# Fitting a nanobody to the helical face of CutA1

The target is CutA1, a divalent ion tolerance protein from Comamonadaceae. The binder is a nanobody of 114 residues, and both chains are numbered sequentially from their first residue.

Target sequence: MPAGADTPNLCVVTTTVGSAQDARRLAQAAVHARLAACVQVETITSHFRWEGAVQEEAEWRLTCKTAPRAAEALLALLDEQHPYALPEMVVQRLQASPAYGQWVDGEVAP

Starting nanobody: QVQLQESGGGLVQAGGSLRLSCAASGSSSKPIFGGWYRQAPGKQREFVAISVASLTYYAGSVKGRFTISRDNAKNTVYLQMNSLEPEDTAVYYCNVFADVDEYWGQGTQVTVSA

Computed backbone of the complex, before any changes:
Amino acid sequence: MPAGADTPNLCVVTTTVGSAQDARRLAQAAVHARLAACVQVETITSHFRWEGAVQEEAEWRLTCKTAPRAAEALLALLDEQHPYALPEMVVQRLQASPAYGQWVDGEVAP
Amino acid sequence: QVQLQESGGGLVQAGGSLRLSCAASGSSSKPIFGGWYRQAPGKQREFVAISVASLTYYAGSVKGRFTISRDNAKNTVYLQMNSLEPEDTAVYYCNVFADVDEYWGQGTQVTVSA
């Protein structure tokens, strides 16, 4: 077995913001810092309970693709620059195809 | 709009130390991160160090010898370079990201003699 077959070679960090402007700002910061190889932005609708009532809000989801070594720094960047007081910060440790994992590894700061 | 002013470069003997400074001005936007890159003659520009929030990252070739820090009151990023080697000879560039834009300094020459 290749040495990385059972070891995650990708981290995906997911967060959500309330405007396209904030989504662009965070995505650009993460990629320019070389803490993410790619950030995908999607419009979403969120349903959640807040102050005793169910809310429905348009939001923007950022899906950040990075190497495992950079996940901590990426979380720190996103948290420091996040417009929410309690942001969604979800981390998944995953196995990407070898070629994609190598590309991600090469675009992320050593 | 951010303007960067680098200083602290020069000629030093192997084993010596230098401290580079990069002062940011010209904008009310606070930098999101700051870092240093270097370019040796005939080589591509390479990553040296980055300071993000409370974390720091270093290229393997400088880890343990170089220290990046920030002084937010002065809007300045520093690179303390100890135990310099001839292979560290390069033009060092400050890199700052603010809002949605990336900024680069003009570069400062560091020359390490044997």

The nanobody sits across two helical stretches of the target, with nearby loop residues at the edge. From CDR1, Ile32 lies against the target's Ala29, Leu77 and Gln81, and Phe33 against His32 and Ala33. CDR2 supplies the broadest contact: Ile50 meets Ala33, Val52 meets Leu35 and Leu77, Ala53 meets Ala76 and Glu80, Leu55 meets Glu72, Ala73 and Ala76, and Tyr57 meets Ala73. From CDR3, Phe97 reaches Gln28, Ala29 and His32, Val100 touches Arg25, and Glu102 hydrogen-bonds to His32. Framework residue Phe47 rests on Ala109 and Pro110.

All the structures and binding effects below are computed, and however sensible they look, none has been measured. Each trial is compared with the best design so far, called the reference.

## Trial 1: leucine 55 to phenylalanine

The swap is in CDR2, where the binder's Leu55 lies against the target's Glu72, Ala73 and Ala76. The variant is a better predicted binder than the starting design and becomes the reference. Phe55 keeps all three contacts, while the binder's Tyr57 gains Leu35 and Ala109. Phe47 loses Ala109 and Ala53 loses Glu80. A likely reason is that the larger aromatic ring covers more of the nonpolar surface offered by the two alanines.

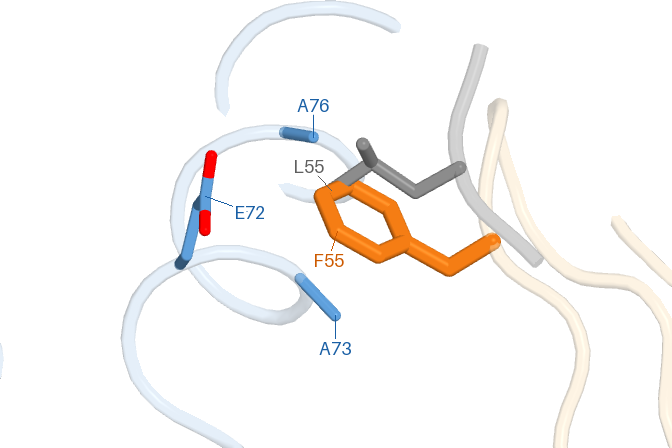
Close-up of leucine 55 to phenylalanine, with the old side chain in gray, the new one in orange, and the target's Glu72, Ala73 and Ala76 in blue. These views use one predicted model apiece and draw its polar contacts as dashes; some don't hold up in repeat predictions, and the text doesn't count them.

## Trial 2: valine 52 to serine

Val52, also in CDR2, contacts the target's Leu35 and Leu77, a nonpolar pair. With serine here, the design scores below the reference in the prediction, and the reference stays. The whole binder is also placed differently: Ser52 now sits by Ala76 and Asp79 and hydrogen-bonds to Asp79. Small, polar serine probably cannot replace valine's nonpolar contact with the two leucines, and the new hydrogen bond does not make up for it.

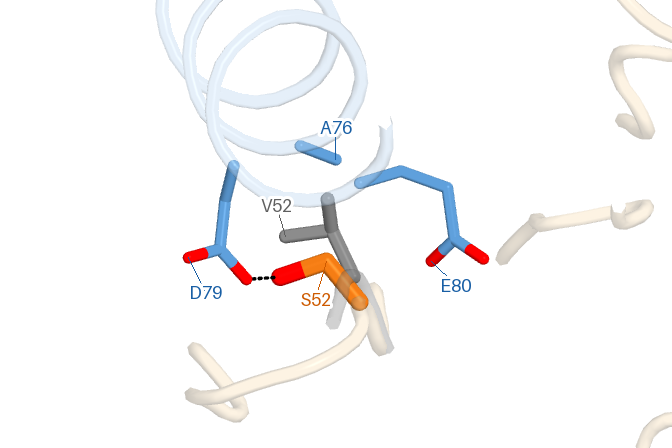
Close-up of valine 52 to serine, with the old binder laid onto the new pose and the target's Ala76, Asp79 and Glu80 drawn.

## Trial 3: phenylalanine 97 to threonine

Phe97 in CDR3 reaches the target's Gln28, Ala29 and His32 on the first helical stretch. Replacing it with threonine has a strongly negative predicted effect, so the reference is kept. The model finds no placement it can trust for this variant, which leaves no new contacts to interpret. The likely loss is the broad aromatic surface, which threonine is too small to replace.

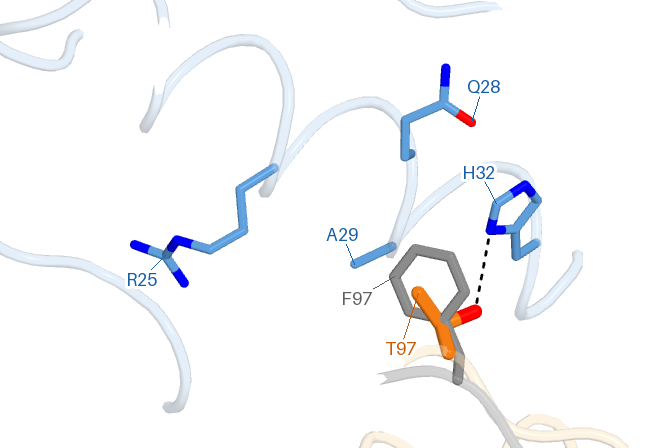
Close-up of phenylalanine 97 to threonine, with the target's Arg25, Gln28, Ala29 and His32 drawn.

## Trial 4: isoleucine 32 to valine

In the reference, CDR1 residue Ile32 lies against the target's Gln81. The swap removes one carbon and keeps the side chain nonpolar. Predicted affinity is higher than the reference's, and the valine version takes over as the reference. Val32 still meets Gln81, while the neighboring Phe33 gives up its contact with Ala29. Nothing in these contacts accounts for the gain; a slightly slimmer side chain may simply fit better here.

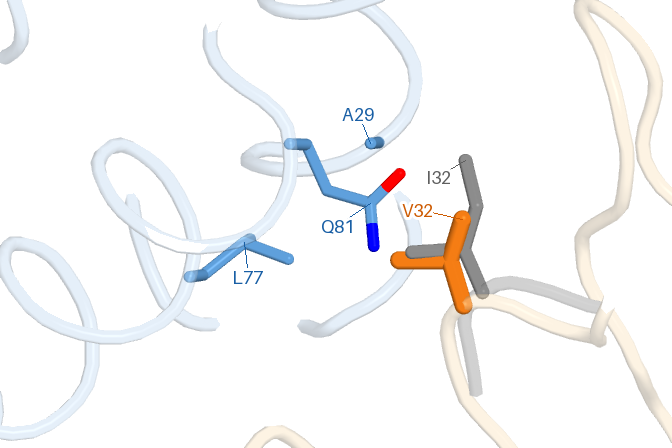
Close-up of isoleucine 32 to valine, with the target's Ala29, Leu77 and Gln81 drawn.

## Trial 5: valine 100 to glutamate

Val100 in CDR3 sets a nonpolar side chain against the target's Arg25. Glutamate brings a negative charge to the same spot. The variant scores above the reference in the prediction and is carried forward. Glu100 touches Gln21 and Arg25, hydrogen-bonds to Gln21, and makes a further hydrogen bond to Arg24 through its own backbone. Next to it, the binder's Asp101 gains a salt bridge with Arg24. The simplest inference is that a polar side chain suits this polar, positively charged patch better than valine does.

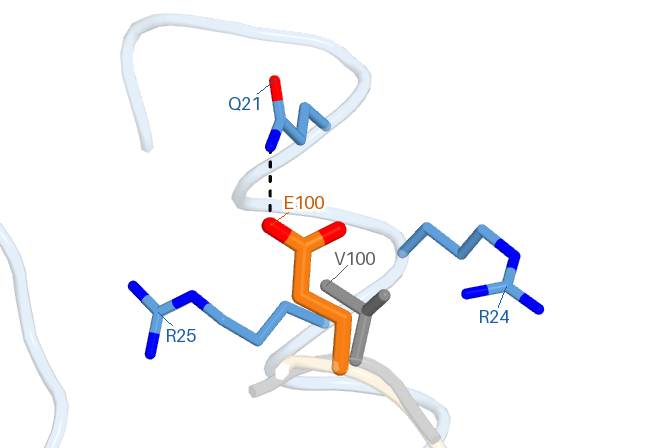
Close-up of valine 100 to glutamate, with the target's Gln21, Arg24 and Arg25 drawn.

## Trial 6: glutamate 102 to leucine

Glu102, near the end of CDR3, both touches the target's His32 and hydrogen-bonds to it. Leucine cannot make that bond with its side chain. The predicted effect is close to neutral, and the reference does not change. Leu102 still lies against His32, and Phe33 picks up Ala29. Nonpolar contact with the histidine may offset the lost hydrogen bond.

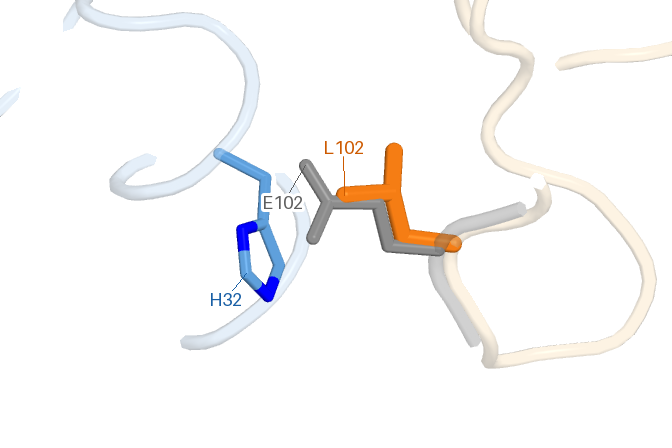
Close-up of glutamate 102 to leucine, with the target's His32 drawn.

## Trial 7: phenylalanine 55 to leucine

This swap restores the starting residue at position 55, now alongside Val32 and Glu100. Phe55 covers the target's Glu72, Ala73 and Ala76. The leucine version is a much poorer predicted binder, and the reference keeps its phenylalanine. Leu55 meets the same three residues, but the surroundings shift: Val32 gains Leu77, Tyr37 gains Arg34, Phe47 trades Arg34 for Ala109, and Asp101 loses its salt bridge with Arg24. As in the first trial, the comparison points to the value of the larger aromatic side chain.

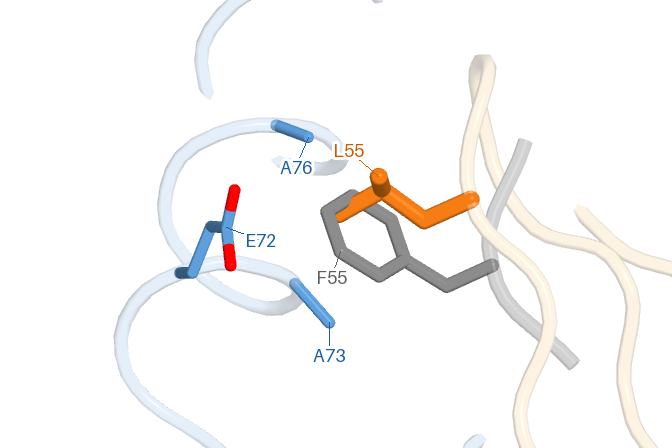
Close-up of phenylalanine 55 to leucine, with the target's Glu72, Ala73 and Ala76 drawn.

## Trial 8: isoleucine 50 to leucine

Ile50 in CDR2 lies against the target's Ala33. Leucine has the same number of atoms and is also nonpolar, but it branches one carbon farther from the backbone. Predicted affinity is lower, so the swap is not kept. Leu50 still contacts Ala33, so the contacts do not explain the drop. The different branching may fit less well in this spot.

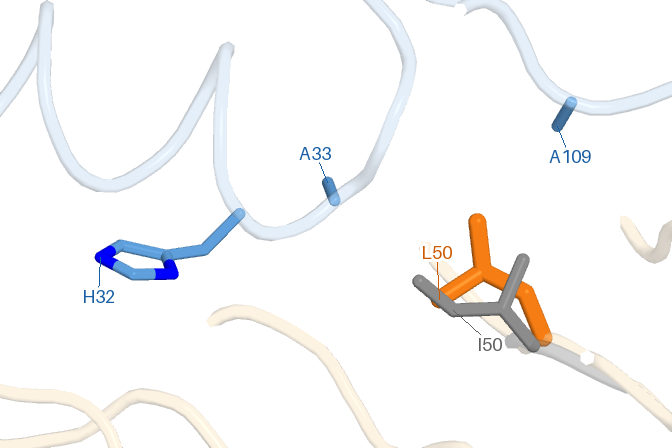
Close-up of isoleucine 50 to leucine, with the target's His32, Ala33 and Ala109 drawn.

## Trial 9: alanine 53 to leucine

Ala53 in CDR2 makes a small contact with the target's Ala76. Leucine offers a much larger nonpolar side chain. In the prediction, this design scores below the reference, which remains in place. Leu53 touches Ala76 and also reaches Glu80, so the added contact brings no benefit. The likely problem is size, with too little room for the extra bulk.

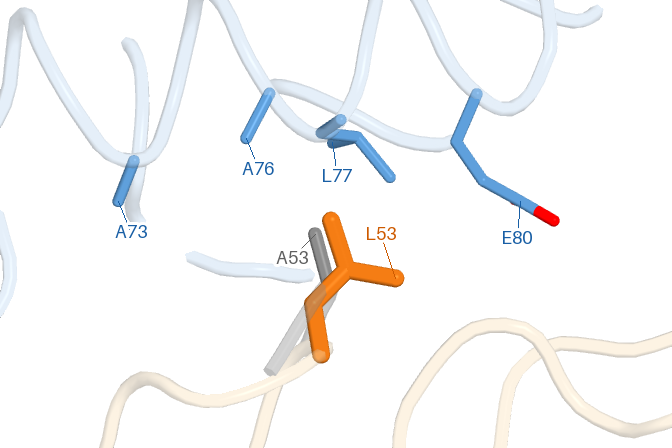
Close-up of alanine 53 to leucine, with the target's Ala73, Ala76, Leu77 and Glu80 drawn.

## Trial 10: glutamate 100 to serine

Glu100 contacts the target's Gln21 and Arg25, hydrogen-bonds to Gln21, and holds Arg24 through its backbone. Serine is shorter and uncharged, though still polar. The two versions are predicted to bind about equally well, and the glutamate stays in the reference. Ser100 keeps the backbone hydrogen bond to Arg24 and the contact with Arg25 but loses Gln21. This suggests that a polar residue is enough here and that the negative charge is not essential.

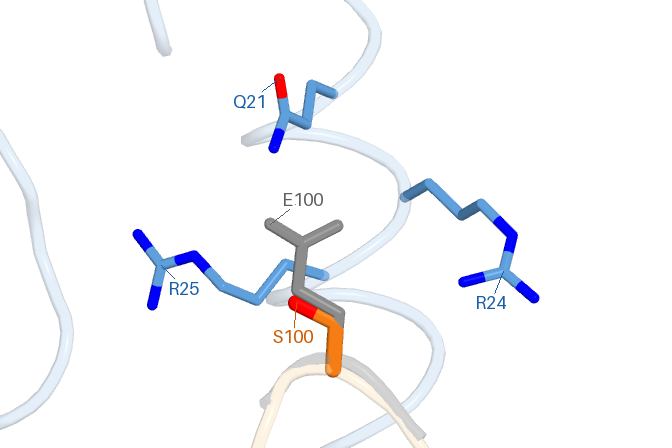
Close-up of glutamate 100 to serine, with the target's Gln21, Arg24 and Arg25 drawn.

## Trial 11: valine 32 to proline

Val32 in CDR1 touches the target's Gln81. Proline is similar in size, but its ring ties the side chain back to the backbone. The predicted effect is strongly negative, and the reference keeps its valine. Pro32 still touches Gln81, so the listed contact does not explain the result. Proline's rigidity may instead disturb the shape of the loop.

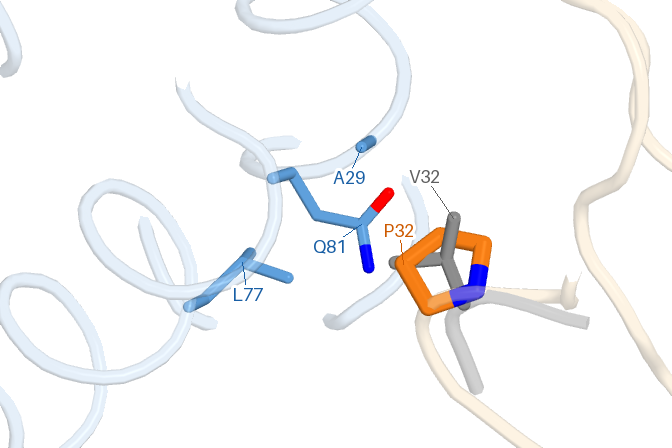
Close-up of valine 32 to proline, with the target's Ala29, Leu77 and Gln81 drawn.

## Trial 12: alanine 53 to arginine

Here Ala53, which rests on the target's Ala76, gives way to a long, positively charged side chain. The arginine variant is a far poorer predicted binder, and the alanine is retained. The model does not settle on a reliable arrangement, so there are no arginine contacts to read. Bulk is again the likely difficulty, even with the acidic Glu80 nearby on the target.

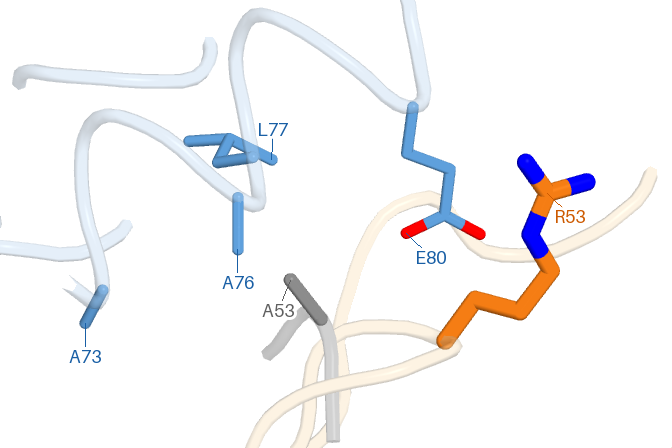
Close-up of alanine 53 to arginine, with the target's Ala73, Ala76, Leu77 and Glu80 drawn.

## Trial 13: phenylalanine 55 to tyrosine

Phe55 lies over the target's Glu72, Ala73 and Ala76. Tyrosine keeps the aromatic ring and adds a hydroxyl group. Predicted binding is essentially unchanged, and phenylalanine stays in the reference. Tyr55 holds all three contacts and adds a hydrogen bond to Glu72. The ring seems to do most of the work, with little net gain from the hydroxyl.

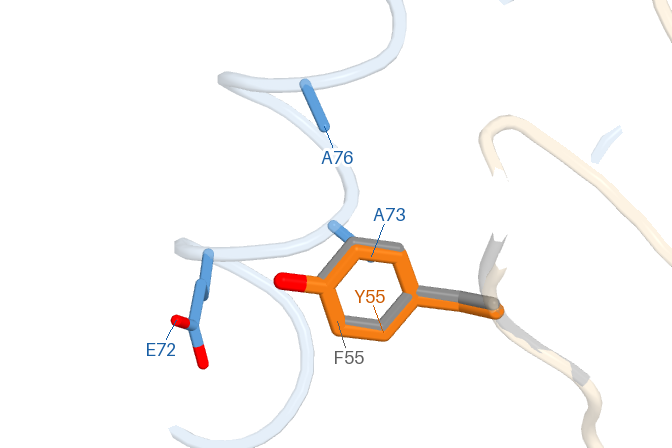
Close-up of phenylalanine 55 to tyrosine, with the target's Glu72, Ala73 and Ala76 drawn.

## Trial 14: isoleucine 50 to valine

Ile50, set against the target's Ala33, is shortened by one carbon while keeping its branch next to the backbone. The variant is predicted to match the reference, which is left as it was. Val50 makes only marginal contact with Ala33 and Ala109. A modest nonpolar side chain of this shape appears to be sufficient.

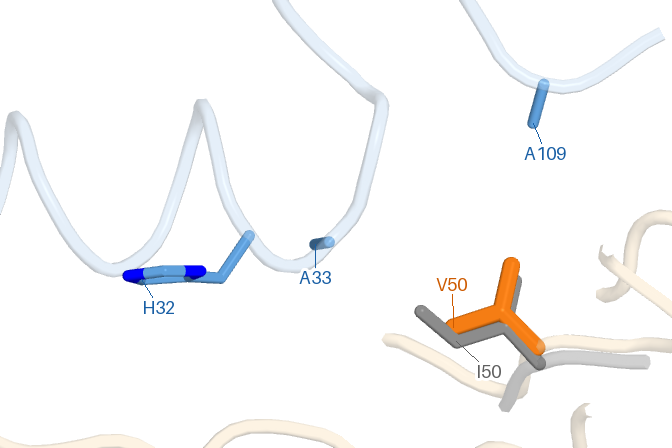
Close-up of isoleucine 50 to valine, with the target's His32, Ala33 and Ala109 drawn.

## Trial 15: isoleucine 50 to aspartate

The same Ile50, in contact with the target's Ala33, is now replaced by a negatively charged residue. Predicted affinity is far lower, and the isoleucine remains. No dependable position emerges for the binder, so its contacts cannot be described. A charge facing nonpolar Ala33 is likely to be poorly accommodated.

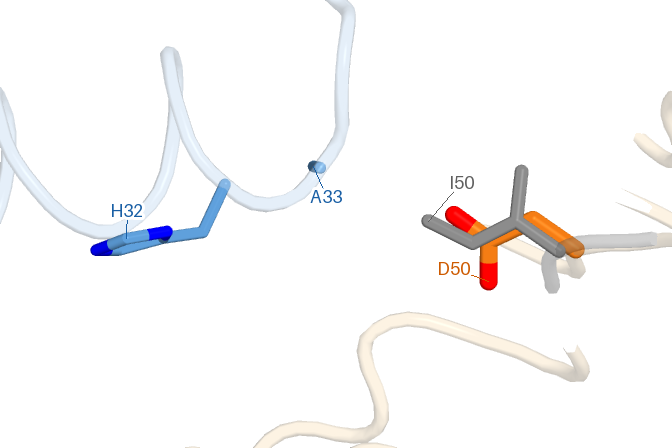
Close-up of isoleucine 50 to aspartate, with the variant laid onto the earlier design's pose and the target's His32 and Ala33 drawn.

## Trial 16: phenylalanine 33 to serine

Phe33 in CDR1 spans the target's His32 and Ala33. Serine is much smaller and polar. The design scores far below the reference in the prediction and is set aside. Ser33 keeps Ala33 but loses His32. Elsewhere, Val52 gains Ala33 and Ala53 loses Ala76, while the salt bridge to Arg24 passes from Asp101 to Glu100, which lets go of Gln21. Loss of the aromatic surface is the likely cause.

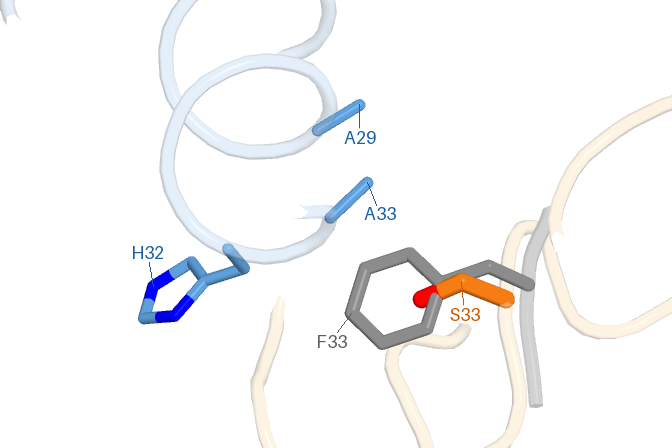
Close-up of phenylalanine 33 to serine, with the target's Ala29, His32 and Ala33 drawn.

## Trial 17: phenylalanine 33 to arginine

At the same position, Phe33 and its contacts with the target's His32 and Ala33 give way to a long side chain with a positive charge. The predicted effect is strongly negative, and the phenylalanine stays. The model offers no convincing placement, so the arginine's surroundings are unknown. Length alone evidently does not replace a nonpolar aromatic ring here.

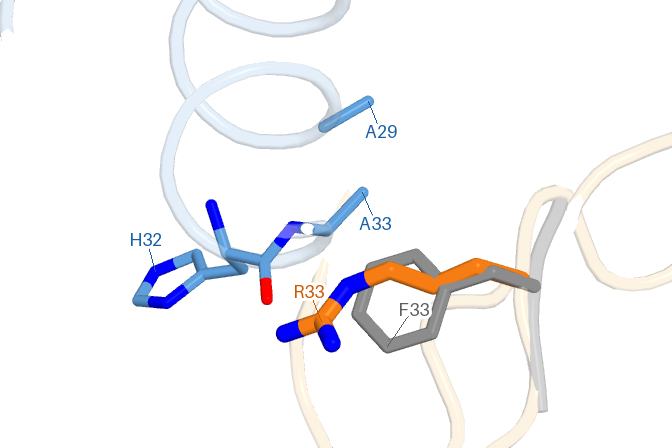
Close-up of phenylalanine 33 to arginine, with the variant laid onto the earlier design's pose and the target's Ala29, His32 and Ala33 drawn.

## Trial 18: phenylalanine 55 to aspartate

Phe55, covering the target's Glu72, Ala73 and Ala76, is exchanged for a short, negatively charged residue. This is a far poorer predicted binder, and the reference stands. No trustworthy pose results, so no contacts can be compared. Aspartate lacks the ring's nonpolar surface and would bring a negative charge close to Glu72, which is also acidic.

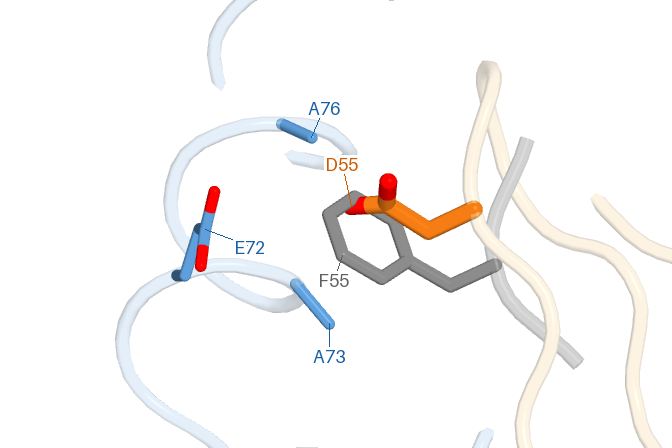
Close-up of phenylalanine 55 to aspartate, with the target's Glu72, Ala73 and Ala76 drawn.

## The best design

The best design overall is the one reached in trial 5. It carries three swaps from the start: leucine 55 to phenylalanine, isoleucine 32 to valine, and valine 100 to glutamate. It is a far better predicted binder than the starting nanobody, though the model is only moderately confident in its interface.

Final nanobody: QVQLQESGGGLVQAGGSLRLSCAASGSSSKPVFGGWYRQAPGKQREFVAISVASFTYYAGSVKGRFTISRDNAKNTVYLQMNSLEPEDTAVYYCNVFADEDEYWGQGTQVTVSA

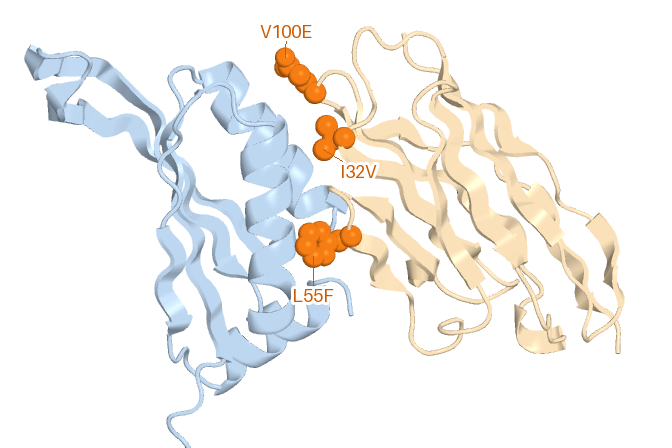
The whole final complex, with the target in pale blue, the binder in pale orange, and the side chains that differ from the start shown as orange spheres.

## What this target wants from a binder

The predictions favor a mostly nonpolar surface laid across the target's two helical stretches, with polar groups at one edge. Aromatic residues carry much of it. Position 33 favors phenylalanine against His32 and Ala33, and position 97 favors it against Gln28, Ala29 and His32, although only threonine was tried there. Position 55 favors phenylalanine or tyrosine over Glu72, Ala73 and Ala76, with leucine clearly weaker.

Between these anchors, modest side chains do better. Position 50 accepts isoleucine or valine but not leucine, and position 53 favors small alanine over leucine or arginine. Valine is the best residue tried at position 32. It also outperforms serine at position 52, though that comparison is clouded by the shifted pose.

Near Gln21, Arg24 and Arg25, position 100 favors a polar residue: glutamate and serine are predicted to be equivalent, and both come out ahead of the original valine, serine by indirect comparison. Position 102 is tolerant, since glutamate and leucine perform alike beside His32. Phe47, Tyr57 and Asp101 also touch the target, but no swap tests them.

The predictions advise against charge at positions 33, 50 and 55, bulk at position 53, and proline at position 32. They also caution against counting contacts: several poorer variants keep the old ones, and some even add new ones.